Engineer: The target is a response regulator receiver domain-containing protein from Mesonia, and the binder is a nanobody.

Target sequence: MKICIIDDDKIYQLLMRKLISKIDANITVKVFCNGEDAFNFYKENTCTSEIILLDINMPKMNGWKFLDNIEEKKFKNSKIYLTTSSIAYSDKEKAKKYSIIEDYLVKPLTKEKIRELIKPYII

Starting nanobody: QLQLVESGGGLVQAGGSLRLSCTASGSSDLMGWFRQGPGKEREFVAVIFVRSGYTYYVDSVKGRFTISRDNAKNTLYLQMNSLKSEDTAVYYCAAEVPSDTDLFAYWGKGTRVTVSS

Computed backbone of the complex, before any changes:
């Protein structure tokens, strides 16, 4: 299976890669350091990642703008999770308006949370 | 078997400072601090990548807490400044080694920090 991380925090990405590798070394991780690069890639490519971890606060194109501009058909087989470093009630309510968003999660994700997310895709 | 022993907990007034230590019996790749407040689940505080020195913090402690490591002594530190009552918790040292299947397989018994108003 494949997990895509769209997040400008390179240390967080390193931590997440290490954590995912410990859970299952066969999981492929794809990363983008901002929303604009991810958006431009998915303009031309169908998403093959089963899970997308999308940060809200990013330079160039934030998570909301990314969601407003993507073609949802290209993410048909993907579960998109919004991630944030702090809980904001208004952001949690805003996320509910996007049917493509599976859940709203606080960074860093725990080992237990990641196991929960990937459980349907591994035995 | 990696052994982790925390020390430095205690009672401190709000706005004060405290430094936690964690001595490890061996090598590790990743070390961190977690905490468990009264009636709460254990939560992440900070992590340091031992070789690179890269650090990552939970947002609520950024700018107030500093994780660091003395590689020669195999000792992890957490410098806690501008302490708040919400920082009251048992603080746990945690570590990973390269051969482990879990990111944080080794845990100390914890050291208690109480922040009074």
């Amino acid at each position: 299976m494949k997990i895509c991380i769209i997040d400008d925090d390179k240390i967080y990405q390193l931590l997440m890669r290490k954590l995912i590798s410990k859970i299952d070394a066969n999981i492929t991780v794809k990363v983008f350091c901002n929303g604009e690069d991810a958006f431009n890639f998915y303009k031309e490519n169908t998403c093959t990642s089963e899970i997308i971890l999308l940060d809200i606060n990013m330079p160039k194109m934030n998570g909301w703008k990314f969601l407003d501009n993507i073609e949802e058909k290209k993410f048909k087989n993907s579960k998109i999770y919004l991630t944030t470093s702090s809980i904001a009630y208004s952001d949690k309510e805003k996320a509910k308006k996007y049917s493509i968003i599976e859940d709203y999660l606080v960074k860093p994700l725990t080992k237990e949370k990641i196991r929960e997310l990937i459980k349907p895709y591994i035995i | 078997q990696l052994q982790l022993v925390e020390s430095g907990g205690g009672l401190v007034q709000a706005g004060g400072s405290l430094r936690l230590s964690c001595t490890a019996s061996g090598s590790s790749d990743l070390m961190g601090w977690f905490r468990q407040g009264p009636g709460k689940e254990r939560e992440f505080v900070a992590v340091i990548f031992v070789r690179s020195g890269y650090t990552y913090y939970v947002d609520s402690v950024k700018g107030r807490f500093t994780i660091s490591r003395d590689n020669a002594k195999n000792t992890l530190y957490l410098q806690m400044n501008s302490l708040k009552s919400e920082d009251t918790a048992v603080y746990y040292c945690a570590a990973e080694v390269p051969s482990d299947t879990d990111l944080f397989a080794y845990w100390g018994k914890g050291t208690r920090v109480t922040v009074s108003s």

How does the starting design sit?

Analyst: Every structure and outcome here is a computational prediction, and none comes from an assay. Numbering runs sequentially along each chain, without an antibody scheme.

The nanobody covers a largely helical surface. Its V47, F49 and Y54 meet a hydrophobic patch formed by target I11, L14 and L15, while its F44, Y56 and D59 reach neighboring loops. Binder L30 and L103 rest against target K18, and the backbone of binder V97, P98 and D100 hydrogen bonds to target K22. Binder E96 and D102 supply salt bridges.

Engineer: The start is our running best, then. Its L103 lies against target K18 and L19. What does L103→H do?

Analyst: The calculation strongly disfavors it and gives no reliable pose. A polar imidazole probably substitutes poorly for leucine against another leucine and the hydrocarbon stem of a lysine.

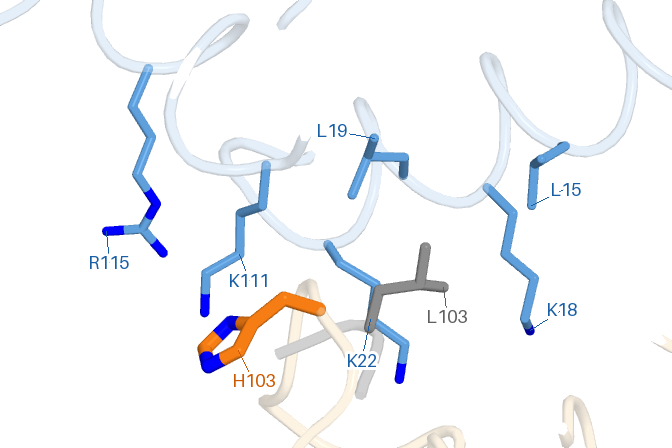
L103→H is overlaid on the earlier pose near target K18 and L19, with the old side chain gray, the new one orange and target residues blue. Only one of the repeated predictions is pictured each time, with dashes for its possible hydrogen bonds; the text counts only contacts that most of the models share.

Engineer: Binder D102 forms salt bridges with target K111 and R115. What about changing it along with that leucine, in D102→S/L103→N?

Analyst: This candidate is heavily disfavored, with no dependable placement. It removes both a negative charge and a hydrophobic side chain, and either loss could be responsible.

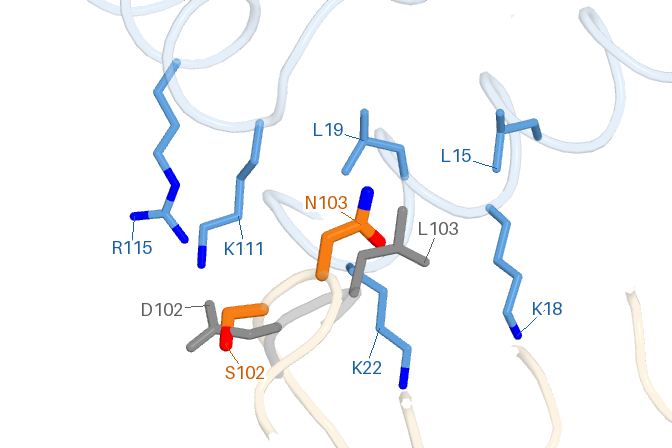
D102→S/L103→N is overlaid on the earlier pose near target K18, L19, K111 and R115.

Engineer: How does L30→W/F49→Y fare? Binder L30 contacts target K18, and binder F49 covers target L14 and L15.

Analyst: It is disfavored by a wide margin, and its pose is uncertain. Tryptophan may be too bulky, or the tyrosine hydroxyl may sit badly among leucines; the pair cannot separate these possibilities.

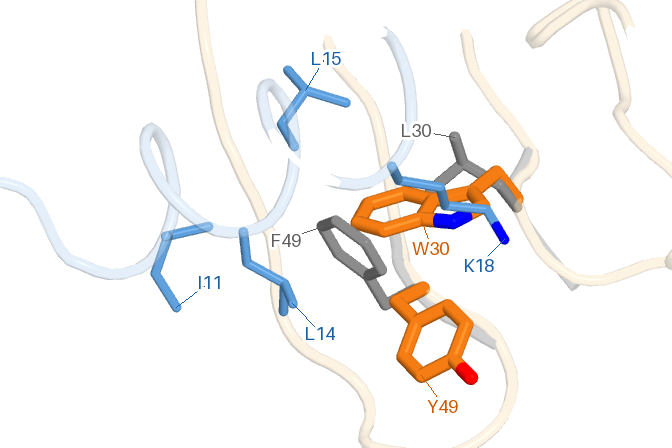
L30→W/F49→Y is placed on the earlier pose beside target L14, L15 and K18.

Engineer: And D102→G alone, at the aspartate that pairs with target K111 and R115?

Analyst: The calculation disfavors it sharply and cannot place it convincingly. This isolates position 102. The lost charge pairing is the likely cause, though glycine may also loosen the loop.

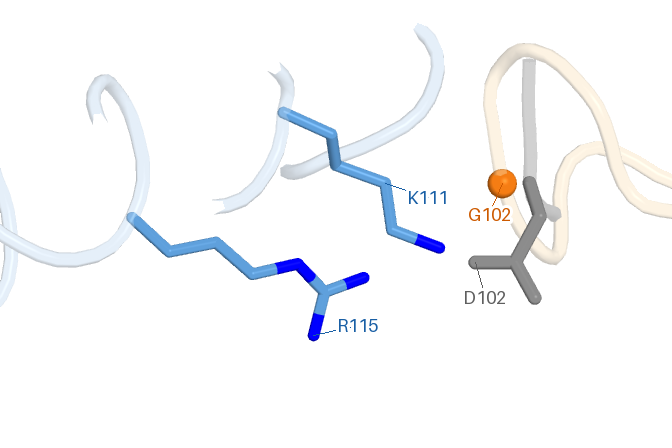
D102→G is shown on the earlier pose with target K111 and R115.

Engineer: Binder D29 grazes target K18, while binder E96 forms salt bridges with target K18 and K22. What happens with D29→Q/E96→R?

Analyst: It is strongly disfavored, and no trustworthy pose emerges. Arginine would put a positive charge beside those lysines, so repulsion is plausible, although the mutation at 29 may contribute.

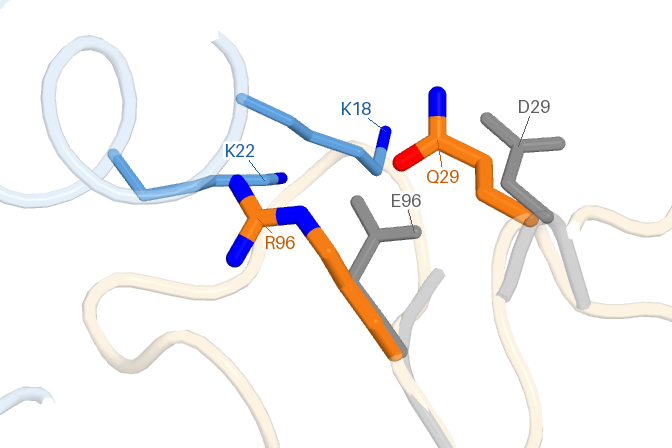
D29→Q/E96→R is overlaid on the earlier pose near target K18 and K22.

Engineer: Binder Y54 leans on target I11 and L14, and binder T55 just reaches that isoleucine. What about Y54→G/T55→V?

Analyst: The calculation strongly favors it, making it the running best. Both G54 and V55 only brush target I11, and binder Y56 no longer rests on it. These reduced contacts do not explain the gain. Glycine may permit a more comfortable backbone turn, or valine may support the adjoining strand.

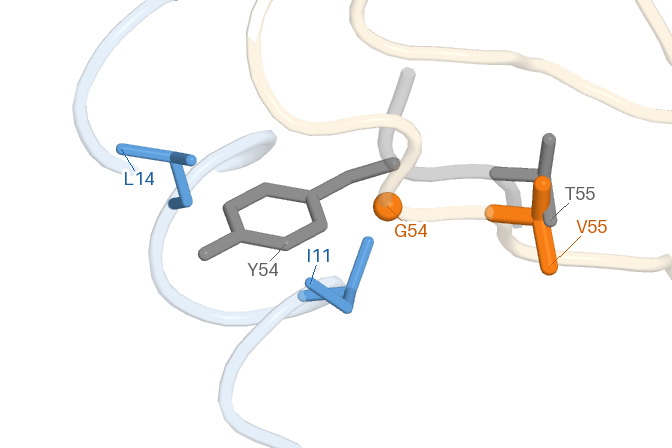
Y54→G/T55→V is shown with target I11 and L14.

Engineer: With those carried forward, binder F49 contacts target I11, L14 and L15, and the backbone of binder P98 hydrogen bonds to target K22. How does F49→L/P98→V compare?

Analyst: It is heavily disfavored and lacks a reliable pose. Leucine may cover the patch less fully than an aromatic ring, and replacing proline could alter the loop's shape.

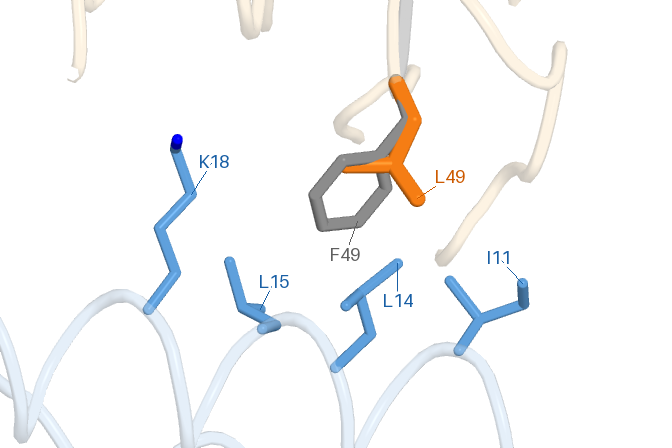
F49→L is placed on the earlier pose near target I11, L14 and L15.

Engineer: Binder T101 makes only glancing contact with target K22. What does T101→S do?

Analyst: It is neither favored nor disfavored to any real extent, so T101 stays. Serine keeps the same light contact, suggesting that threonine's methyl group matters little.

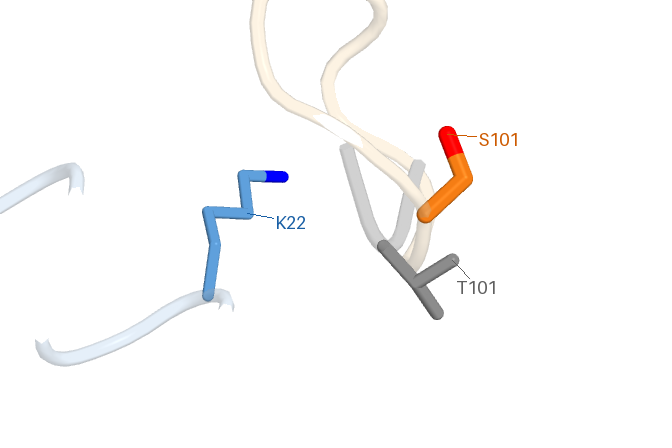
T101→S is shown beside target K22.

Engineer: What about F49→S/V55→L, changing the ring over target I11, L14 and L15 and the valine at the edge of that patch?

Analyst: The calculation disfavors this by a large margin, leaving the pose unresolved. Small, polar serine would probably leave the patch uncovered, though the larger residue at 55 could also interfere.

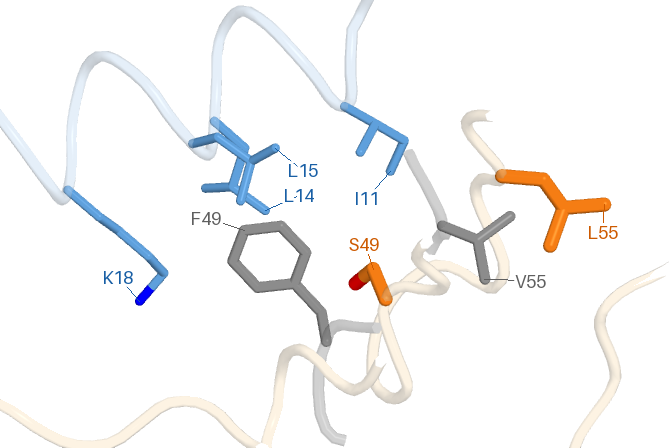
F49→S/V55→L is shown with target I11, L14, L15 and K18.

Engineer: Binder Y56 now rests against target D9, Y12 and P108, and binder D102 pairs with target K111. How does Y56→H/D102→S do?

Analyst: It is strongly disfavored, again without a dependable pose. Losing the aspartate fits the earlier glycine result, while histidine may also fill the tyrosine's space poorly.

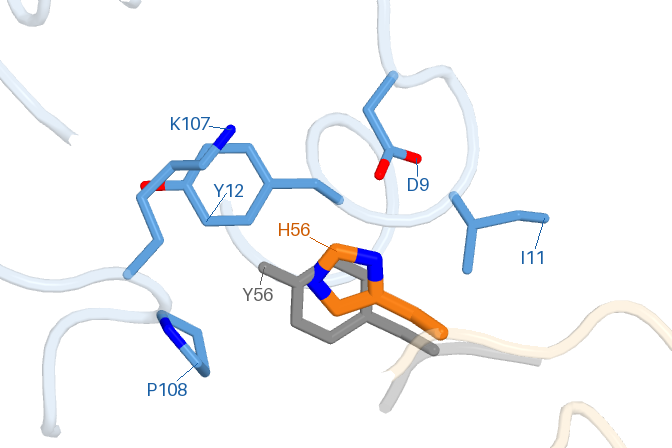
Y56→H is shown among target D9, Y12 and P108.

Engineer: In the running best, binder V97 skims target K22, and binder D100 hydrogen bonds to it through the backbone. What about V97→D/D100→S?

Analyst: This candidate is favored by the calculation and becomes the running best. D97 makes a backbone hydrogen bond to target K22, S100 retains one, and binder L103 now lies against that lysine too. Relocating the negative charge may settle the loop around it, but neither mutation can be credited alone.

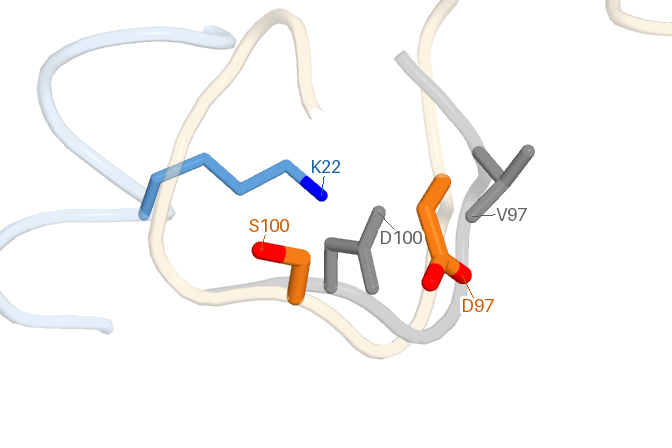
V97→D/D100→S is shown around target K22.

Engineer: Binder G54 has only a faint contact with target I11. What if G54→Y restores the tyrosine in this background?

Analyst: The calculation disfavors it, so glycine stays. Tyrosine does settle against target I11, but that contact may come at a cost in loop geometry. This supports a role for G54 in the earlier paired gain.

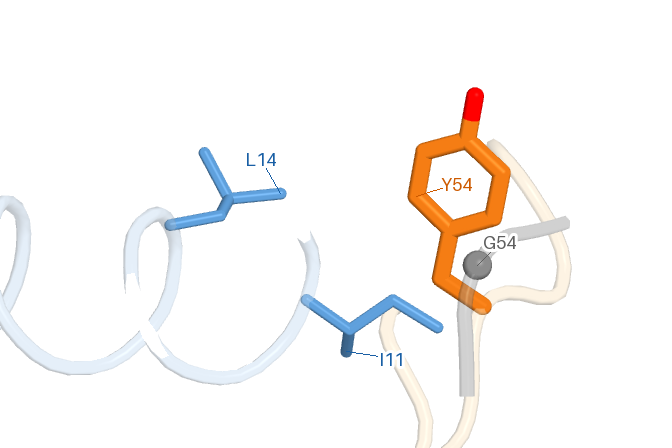
G54→Y is shown beside target I11 and L14.

Engineer: Binder L103 now sits against target K18, L19 and K22. How does L103→D fare?

Analyst: It is sharply disfavored, with no convincing placement. Nearby lysines might seem to invite an acid, but this position appears to need nonpolar contact with their stems and with target L19.

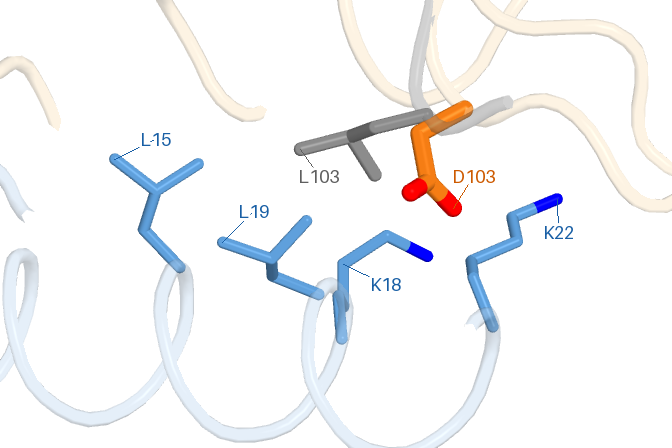
L103→D is overlaid on the earlier pose near target K18, L19 and K22.

Engineer: And Y56→V/D102→Q, replacing the ring against target D9, Y12 and P108 and the acid paired with target K111?

Analyst: The calculation heavily disfavors it. V56 contacts target I11 and L15 instead, and Q102 offers target K111 a hydrogen bond in place of a salt bridge. Binder E96 also loses its salt bridge to target K22. Both the shifted packing and the reduced charge pairing may matter.

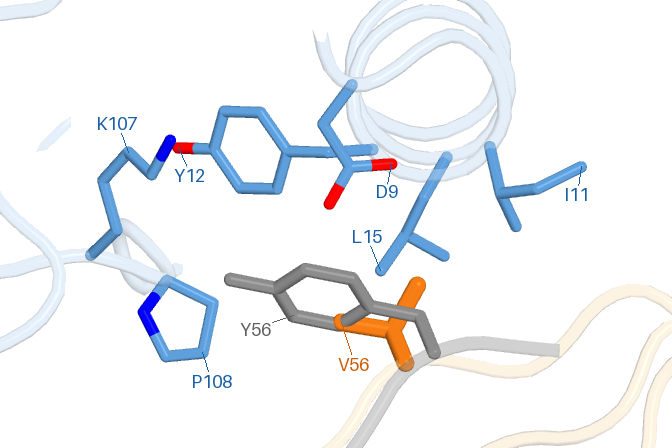
Y56→V is shown with target D9, I11, Y12, L15 and P108.

Engineer: What about V55→F/L103→D? The valine brushes target I11, and the leucine meets target K18, L19 and K22.

Analyst: It is strongly disfavored and has no reliable pose. L103→D does as much alone, so this says little about phenylalanine at 55.

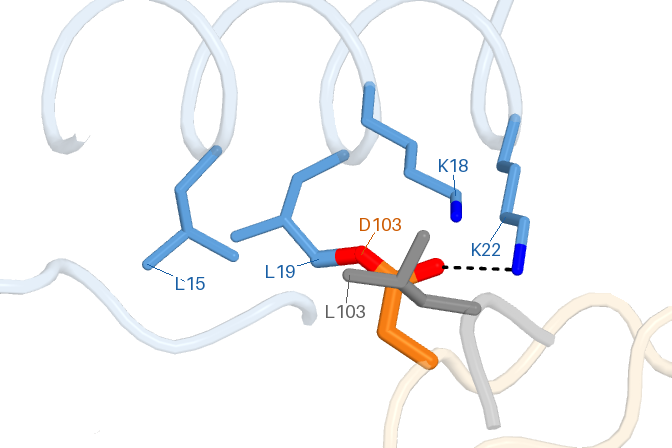
L103→D is shown with target L15, K18, L19 and K22.

Engineer: T101→S/L103→M changes that same leucine, plus a threonine that now has a backbone hydrogen bond with target K111. What is the result?

Analyst: The calculation has no real preference, and the running best stands. M103 keeps the leucine's partners, while S101 only grazes target K22 and K111. Binder E96 gains packing against target K18, and binder P98 loses its backbone hydrogen bond to target K22. Methionine probably preserves the nonpolar surface that histidine and aspartate lack.

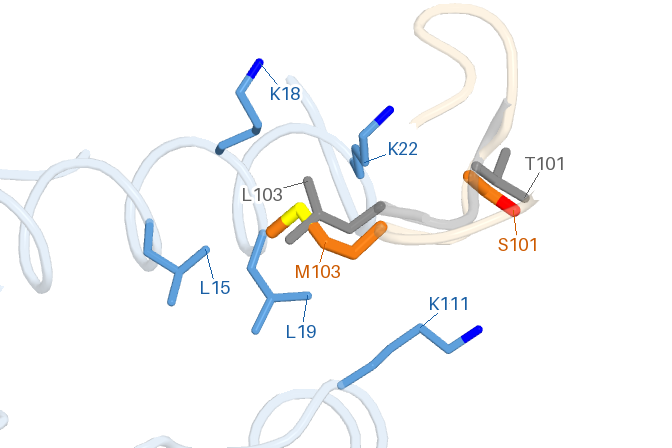
T101→S/L103→M is shown near target K18, L19, K22 and K111.

Engineer: Binder F104 has no consistent contact with the target. What does F104→Y do?

Analyst: It is favored, and the running best now carries it. Y104 lightly touches target L15, and binder D59 gains contact with target S86. A subtle change in seating is possible, but these contacts do not clearly explain the improvement.

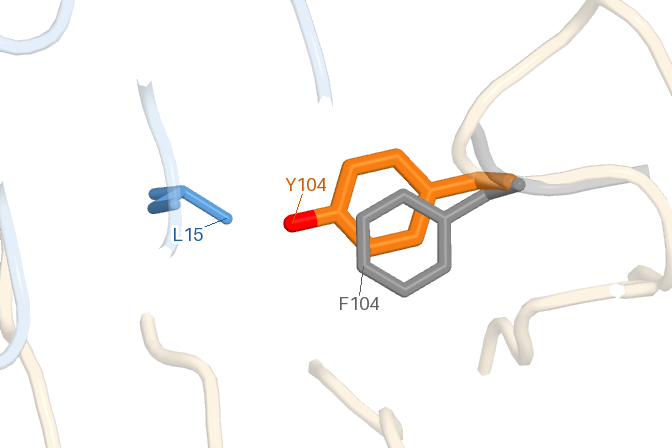
F104→Y is shown beside target L15.

Engineer: Binder Y56 still meets target D9, Y12 and P108, and binder E96 lies along target K18 and K22, forming salt bridges. How about Y56→R/E96→Y?

Analyst: By a wide margin the calculation disfavors it, and the pose is uncertain. Removing the acid beside the lysines is plausibly costly, but so is replacing the aromatic ring at 56.

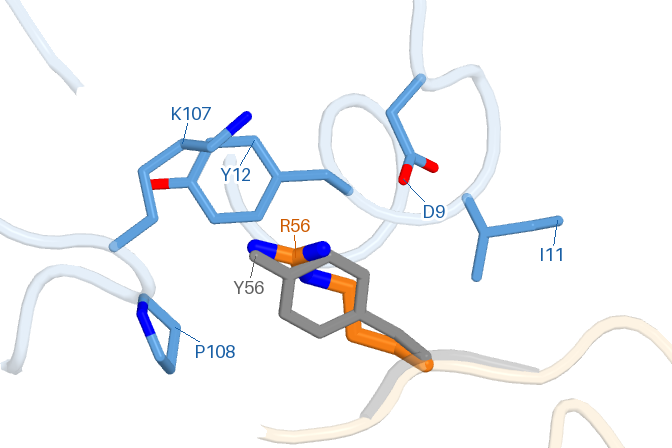
Y56→R is placed on the earlier pose near target D9, Y12, K107 and P108.

Engineer: And Y56→R by itself, starting from those same tyrosine contacts?

Analyst: That is also strongly disfavored. Arginine forms a salt bridge with target D9 and rests on target I11 and Y12, but it leaves target P108 and approaches the positive charge of target K107. Repulsion and lost ring packing probably outweigh the new bridge.

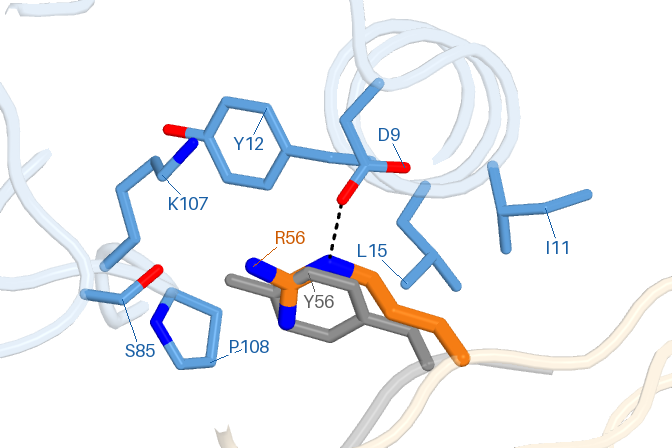
Y56→R is shown among target D9, I11, Y12, K107 and P108.

Engineer: Which candidate is best overall?

Analyst: The one carrying Y54→G/T55→V/V97→D/D100→S/F104→Y. The calculation strongly favors it over the start and predicts its interface with confidence.

Its sequence is: QLQLVESGGGLVQAGGSLRLSCTASGSSDLMGWFRQGPGKEREFVAVIFVRSGGVYYVDSVKGRFTISRDNAKNTLYLQMNSLKSEDTAVYYCAAEDPSSTDLYAYWGKGTRVTVSS

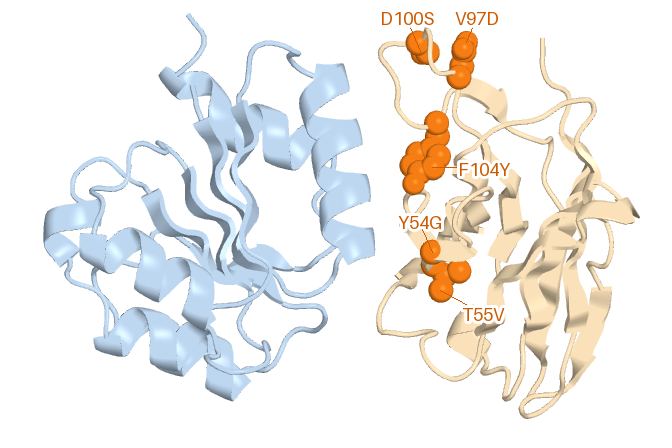
The whole final complex shows the target in pale blue and the binder in pale orange, with side chains that differ from the start as orange spheres.

Engineer: What does this target want from a binder?

Analyst: The predictions favor hydrophobic packing flanked by acids. Binder F49 covers target I11, L14, L15 and K18, and binder Y56 fits against target D9, Y12 and P108. Keeping both rings is favored, although F49 changes only in paired mutations. Binder position 103 suits leucine or methionine against target K18, L19 and K22. Binder E96 pairs with target K18 and K22, and binder D102 with target K111; of these acids, only D102 is tested alone. Binder L30, F44 and D59 add further packing.

Around that core, the predictions favor glycine at binder position 54 alongside V55, the D97 and S100 pair with backbone hydrogen bonds to target K22, and tyrosine at 104. They argue against polar residues at 103, removing the acids at 96 and 102, restoring tyrosine at 54, and placing arginine at 56, even though it gains a salt bridge there.